The target is a phage protein with the sequence: MNIMQFKSLLKSMYEETKQNDPIVANVYIEIGWAVNRLLDNNELSPFDDYDRVEEKIMNEINWKKTHIKEC

The starting nanobody, numbered sequentially, is: EVQLVESGGGVVQPGGSLRLSCAASGFTISRVSLYWYRQAAGIERELIASILKNGNIQYVDSVKGRFTISRDNSENTMYLQMNSLRAEDTGLYYCAAEDTRGPRKFYFDDLYWGQGTLVTVSS

The predicted pose of the binder on its target:
């Protein structure tokens, strides 16, 4: 699936979980933030295959955790 | 009210050209990421071209070198120039725009969609 399909999946998962599992719903928001940041920085393309860029997205989430912790 | 209206579809022979237009109202196209999709019968919509709000332009491999996405901010209109058309380019073409009216953390919100314009490539 490309990045646009992945963002649509993230929205669906957020909608399914927001009422009953807000901790899990917030994970989907954090993933969405990472994807949008990478798109804004030209480090992702809407056409990228999620399976090929999954690690890049996970590294961006981990970068946020590391830098928030240091601040 | 947000509205996207496609136009410029039609019947064209293989090797021919068409220019699709996507006229936007209710928002400013320069502030959002914009996309072209197409849908052949019995297939899911396929993303074929993007112009991100930062100006980055990308295409699916099957249309690279043949299709050109552009926008005219003064006309609030996006375009898709389609050259060297092939039978497999036949389909319903949609423009789409990123919905940015929510909080920033919900940037995975839905797209606004036009109604589509039909492109038929046949001899």
């Amino acid at each position: 699936m490309n990045i646009m399909q992945f963002k649509s999946l993230l929205k669906s998962m957020y909608e399914e979980t927001k009422q009953n599992d807000p901790i899990v719903a917030n994970v989907y928001i954090e993933i969405g933030w990472a994807v949008n940041r990478l798109l804004d920085n030209n480090e992702l393309s809407p056409f990228d295959d999620y399976d090929r860029v999954e690690e890049k997205i996970m590294n961006e989430i981990n970068w946020k955790k590391t830098h928030i912790k240091e601040c | 009210e947000v509205q996207l209206v496609e136009s410029g579809g039609g019947v064209v022979q293989p090797g021919g050209s068409l220019r699709l237009s996507c006229a936007a109202s209710g928002f400013t196209i320069s502030r959002v990421s914009l996309y072209w999709y197409r849908q052949a019968a019995g297939i899911e919509r396929e993303l074929i071209a993007s112009i991100l709000k930062n100006g980055n332009i990308q295409y699916v491999d099957s249309v690279k070198g043949r299709f050109t996405i552009s926008r005219d901010n003064s006309e609030n209109t996006m375009y898709l120039q389609m050259n060297s058309l092939r039978a497999e380019d036949t389909g319903l073409y949609y423009c789409a725009a990123e919905d940015t009216r929510g909080p920033r953390k919900f940037y995975f919100d839905d797209l606004y969609w036009g109604q589509g314009t039909l492109v038929t490539v046949s001899s």

All structures and effects on binding are computed rather than measured.

The Ser50Tyr/Glu98Gln mutant is predicted to bind the target less well than the template (the best design so far, here the starting nanobody). Binder Ser50 grazes target Pro46 and Phe47, while binder Glu98 has no steady partner. Tyrosine may crowd the site, but the mutant cannot be placed reliably and neither mutation is isolated.

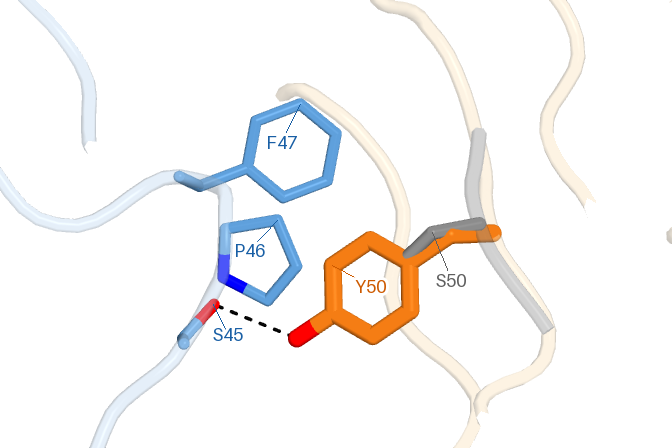
Ser50Tyr beside target Ser45, Pro46 and Phe47, with the old side chain gray, the new one orange and target residues blue. Each close-up shows one of several predicted models, with close polar atoms joined by dashes; some don't hold up in repeat predictions, and the text doesn't count them.

Following Lys53Tyr, the modelled complex is about equally stable, and the template is retained. The CDR2 lysine only brushes target Asp40, and tyrosine finds no lasting contact. Binder Glu98 gains a salt bridge to target Lys7, while binder Phe106 leaves target Tyr14.

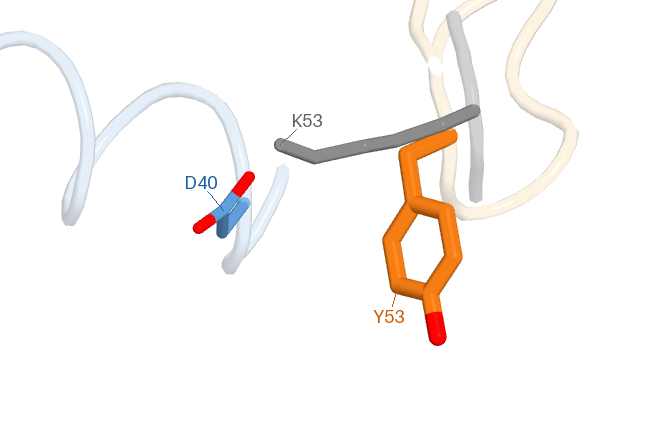
Lys53Tyr with target Asp40.

Asn54Tyr leaves predicted binding essentially flat and is not kept. Hydrogen bonds from this CDR2 position to target Asn42 and the Asp40 backbone give way to packing against Asp40. Binder Phe106 trades target Tyr14 for a backbone hydrogen bond to target Asn36, so gains and losses may cancel.

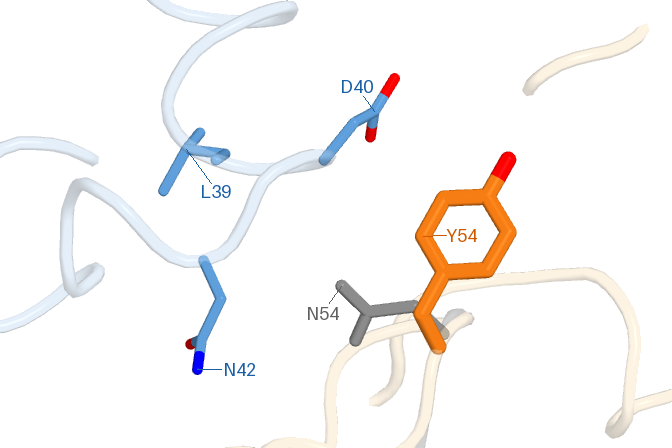
Asn54Tyr with target Leu39, Asp40 and Asn42.

The computed outcome for Tyr35Val/Arg104Lys is a loss against the template. In CDR1, Tyr35 rests on target Met4 and Pro46, whereas CDR3 Arg104 hardly reaches target Asp40. Valine may be too short to replace the ring, although the mutant's pose is uncertain and either mutation could contribute.

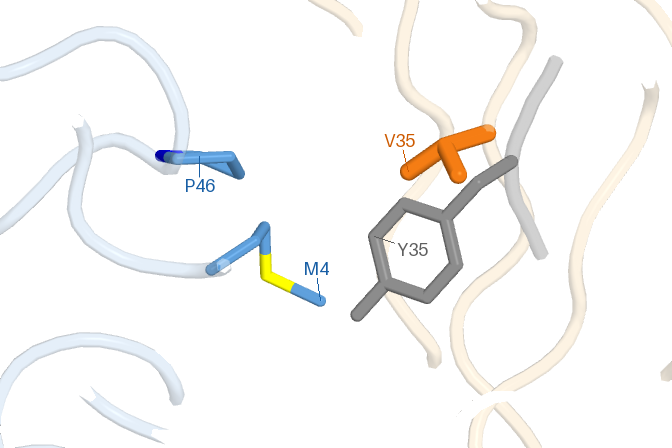
Tyr35Val with target Met4 and Pro46.

The Glu98Ile mutant is expected to be a poorer binder than the template. This CDR3 glutamate has no consistent target contact, and the mutant has no dependable pose, so contacts do not explain the loss.

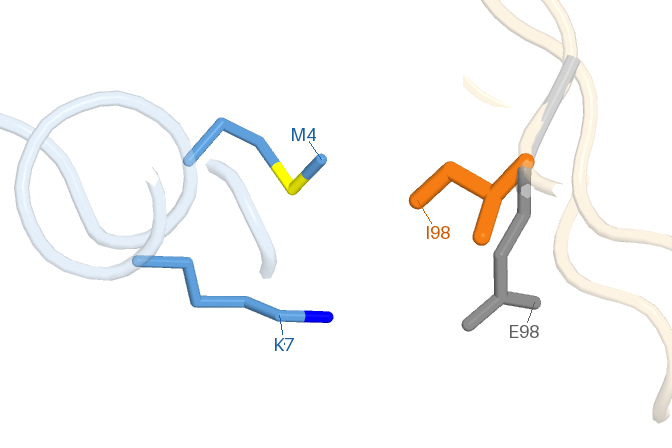
Glu98Ile with target Met4 and Lys7.

After Tyr35Phe/Phe108Pro, the complex is predicted to be more stable, and this mutant becomes the template. Binder Phe35 still covers target Met4 and Pro46 without the hydroxyl. In CDR3, Phe108 contacts target Leu10, Lys11, Tyr14, Tyr28, Ile29 and Gly32, of which proline keeps Lys11 and Tyr14. Binder Glu98 gains a salt bridge to target Lys7, and binder Phe106 loses target Tyr14. Proline may favorably restrain the loop, but the two mutations' effects cannot be separated.

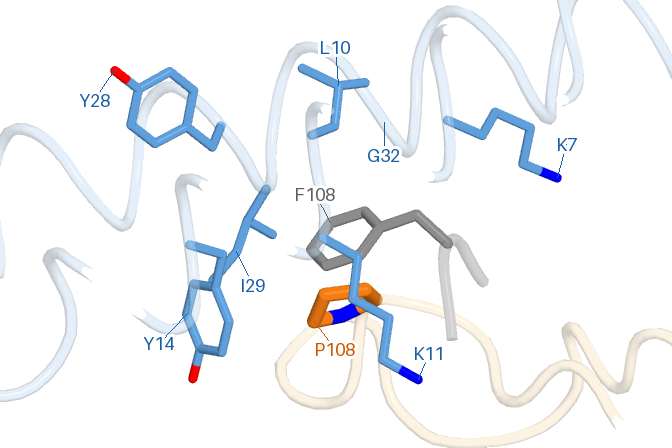
Phe108Pro with target Lys7, Leu10, Lys11, Tyr14, Tyr28, Ile29 and Gly32.

Glu98Asp lowers predicted binding relative to the new template. The salt bridge to target Lys7 persists, while binder Pro108 gains target Ile29 and binder Leu52 loses target Leu39. Reaching the lysine with a shorter acid may shift the surrounding packing.

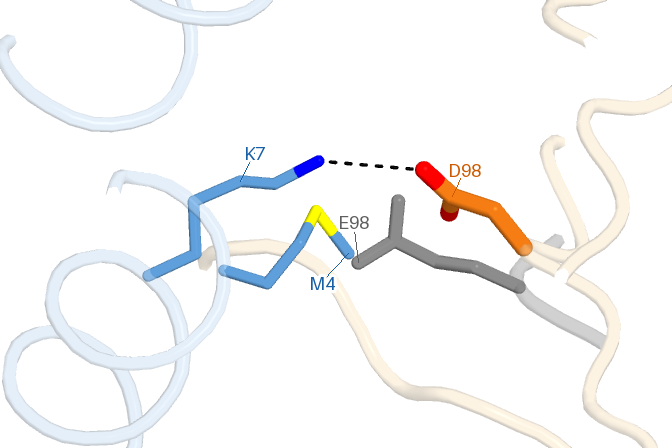
Glu98Asp with target Met4 and Lys7.

For Lys105Ser, the modelled result is a loss of binding. The CDR3 lysine lightly touches target Trp33, and serine makes no steady contact, a small difference that does not clearly account for the result.

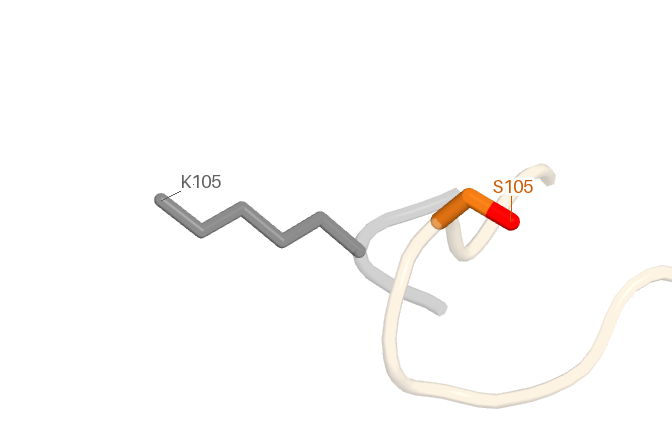
Lys105Ser, with the old binder overlaid on the new pose and no target residue near enough to draw.

The Lys53Asp/Asn56Asp mutant is predicted to be a far worse binder than the template. In CDR2, Lys53 skims target Asp40 and Asn56 lies against target Asn42. Two added carboxylates near Asp40 could be repelled, though no trustworthy pose is available to show this.

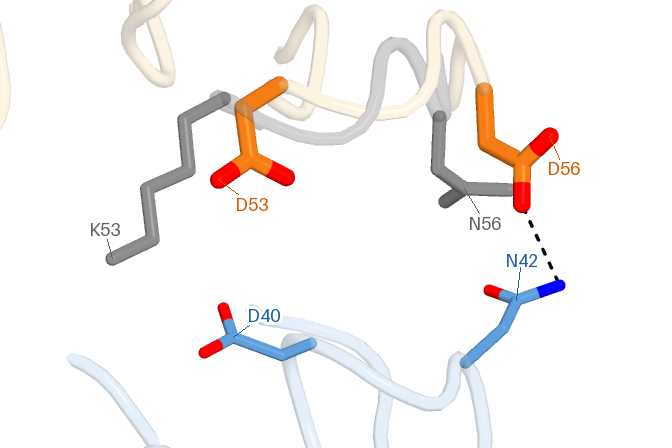
Lys53Asp/Asn56Asp with target Asp40 and Asn42.

With Gln58Met, the computed complex is much less stable. This CDR2 side chain keeps its packing on target Phe47 and adds target Ser45, while binder Leu52 loses target Leu39. The site may prefer a polar group, which methionine's extra packing does not replace.

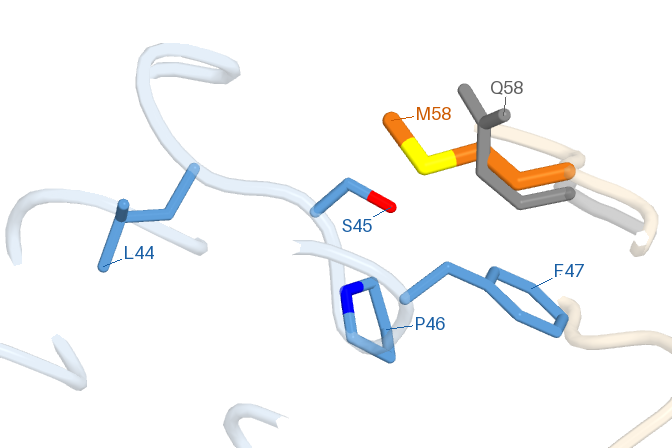
Gln58Met with target Leu44, Ser45, Pro46 and Phe47.

Thr100Trp/Arg104Ile in CDR3 brings predicted binding down. Tryptophan forfeits threonine's faint contacts with target Lys7 and Asn36, whereas isoleucine preserves arginine's packing and backbone hydrogen bond with target Trp33. Binder Pro108 and Asp110 gain packing on target Leu10 and Lys11, respectively. Tryptophan may be too bulky here, but the contacts give no clear cause.

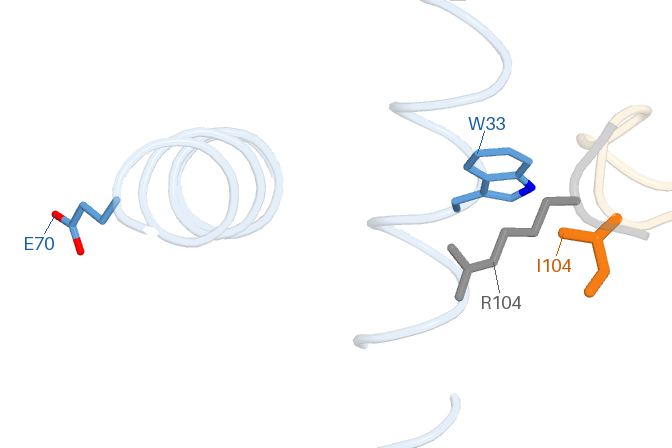
Arg104Ile with target Trp33 and Glu70.

The predicted outcome for Gln58Asp/Phe106Gln is a gain, and both mutations enter the template. Binder Asp58 stays against target Phe47 and adds a hydrogen bond to target Ser45, consistent with a polar preference. In CDR3, Gln106 forms a backbone hydrogen bond to target Trp33, where phenylalanine has no steady partner. Binder Ser50 also settles onto target Pro46, and binder Pro108 onto target Gly32 and Trp33. Either mutation could drive the gain.

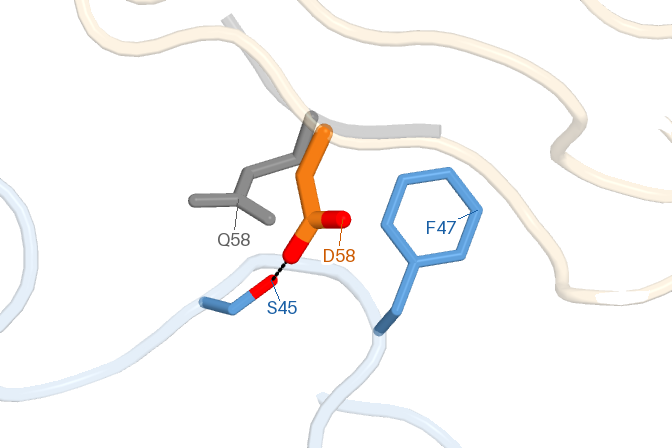
Gln58Asp with target Ser45 and Phe47.

The Ser33Asn mutant is modelled as a better binder than the template and replaces it. Neither residue at this CDR1 position consistently touches the target, leaving the gain unexplained by contacts.

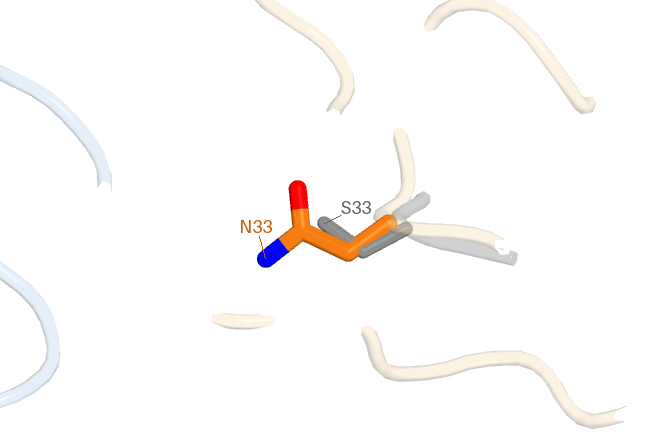
Ser33Asn, with no target residue near enough to draw.

Following Glu98Leu, the complex is predicted to be more stable, and the mutation is carried forward. The salt bridge to target Lys7 becomes packing, plausibly along the lysine's aliphatic stem. Binder Thr100 gains packing and a hydrogen bond with target Asp40, and the hydrogen bond to target Asn42 passes from binder Asn54 to Asn56. Leucine may fit where β-branched isoleucine does not, although the two are tested on different templates.

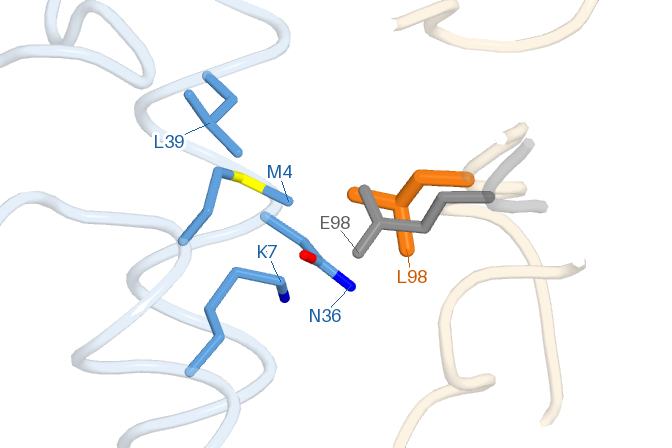
Glu98Leu with target Met4, Lys7, Asn36 and Leu39.

Tyr59Met/Pro108Leu sends computed binding sharply down. CDR2 position 59 only grazes target Phe47 with either side chain. Leucine exchanges proline's contacts with target Gly32 and Trp33 for Leu10, Lys11, Tyr14 and Ile29. Binder Arg104 and Gln106 lose their backbone hydrogen bonds to Trp33, and Arg104 its packing there, suggesting a costly rearrangement of CDR3.

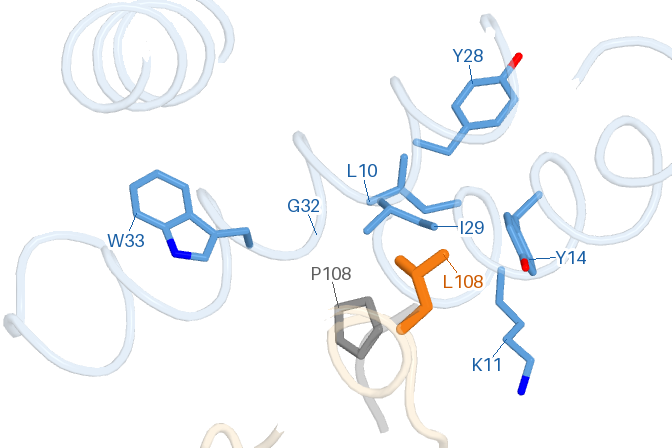
Pro108Leu with target Leu10, Lys11, Tyr14, Tyr28, Ile29, Gly32 and Trp33.

For Pro108Arg, the expected outcome is a large loss of binding. Arginine gives up target Gly32 and Trp33 without finding another partner. The backbone hydrogen bonds from binder Arg104 and Gln106 to Trp33 again disappear, as does the packing of binder Thr100 on target Asp40. Binder Asp109 gains a salt bridge to target Lys7 and a hydrogen bond to target Asn36, apparently too little to compensate. This single mutation supports a role for proline in shaping the loop.

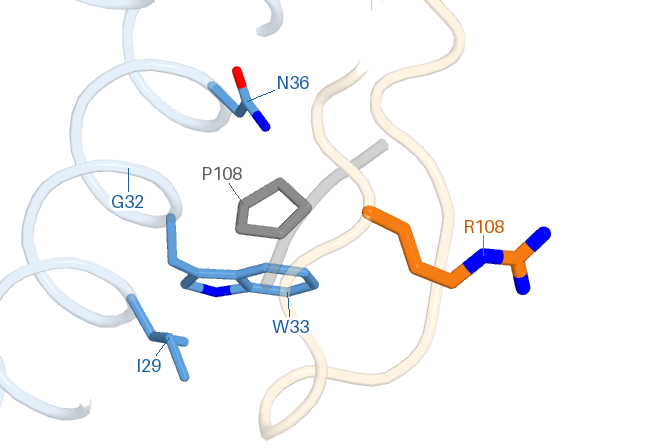
Pro108Arg with target Ile29, Gly32, Trp33 and Asn36.

The Arg104Pro/Pro108Ala mutant is predicted to bind far less well than the template. Proline at binder position 104 removes a positive charge near target Arg37 and Lys64 and still contacts target Trp33, but loses the backbone hydrogen bond, perhaps because it lacks an amide hydrogen. Alanine keeps Trp33 but not target Gly32. Hydrogen bonds from binder Gln106 to Trp33 and from binder Tyr107 to the target Lys11 backbone also vanish. Either mutation may disturb the loop.

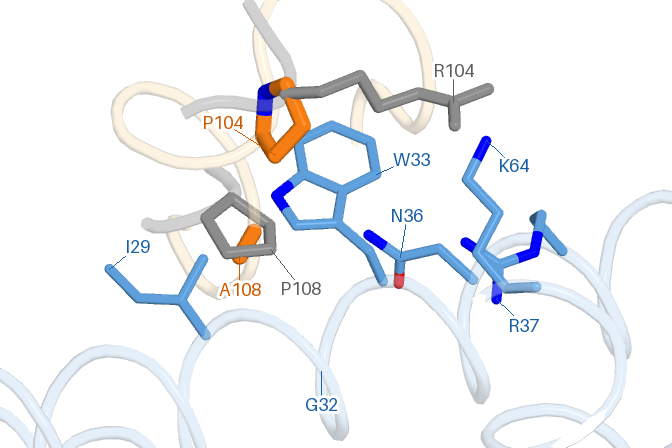
Arg104Pro/Pro108Ala with target Ile29, Gly32, Trp33, Asn36, Arg37 and Lys64.

After Phe35Met/Asp110Pro, the modelled complex is far less stable. Methionine retains target Met4 but loses the ring's contact with target Pro46. In CDR3, proline abolishes the salt bridge and packing of Asp110 with target Lys11. Target Met4 also gains binder Leu98 and loses framework Leu47. Both mutations remove contacts, so both may contribute.

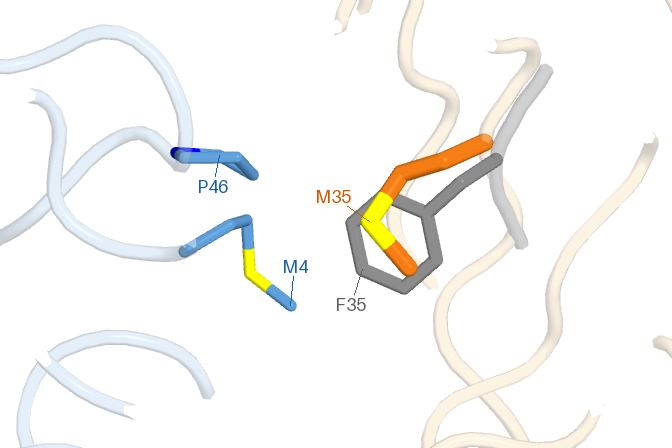
Phe35Met with target Met4 and Pro46.

The best design carries Ser33Asn/Tyr35Phe/Gln58Asp/Glu98Leu/Phe106Gln/Phe108Pro and is predicted, with a confidently modelled interface, to bind far better than the starting nanobody. Its sequence is: EVQLVESGGGVVQPGGSLRLSCAASGFTISRVNLFWYRQAAGIERELIASILKNGNIDYVDSVKGRFTISRDNSENTMYLQMNSLRAEDTGLYYCAALDTRGPRKQYPDDLYWGQGTLVTVSS

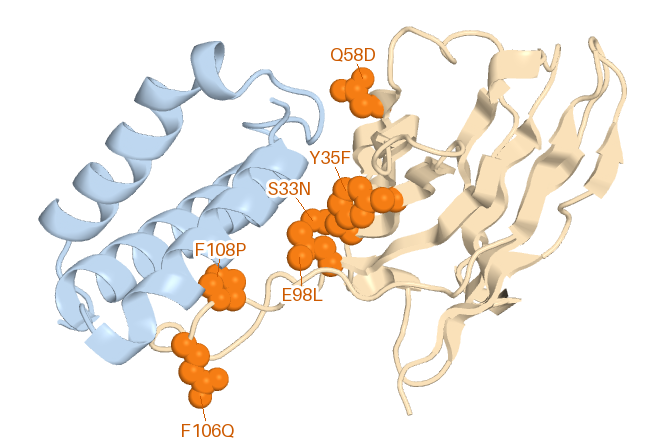
The final complex, with the target pale blue, the binder pale orange and side chains that differ from the start as orange spheres.

Against this target, the predictions favor nonpolar cover for target Met4, Pro46 and Phe47, supplied by an aromatic ring at binder position 35 together with Leu47, Leu52, Val60 and Leu111. Nearby, they favor a small Ser50, Asp58 as a hydrogen-bond acceptor for target Ser45, and Leu98 against target Lys7. Binder Lys53, Asn54, Asn56 and Thr100 provide polar partners around target Asp40 and Asn42, although positions 53 and 54 each tolerate tyrosine in the starting design. Binder Asn33 is preferred despite lacking a steady contact.

In CDR3, the favored arrangement has Pro108 against target Gly32 and Trp33, backbone hydrogen bonds from positions 104 and 106 to Trp33, and Asp110 paired with target Lys11. Binder Tyr107 covers much of the patch around target Tyr14 that Phe108 initially occupies. The predictions disfavor replacing Pro108, placing methionine at 58, isoleucine or aspartate at 98, or serine at 105. On the weaker evidence of double mutants, they also disfavor paired acids at 53 and 56 and loss of the ring at 35 or the acid at 110.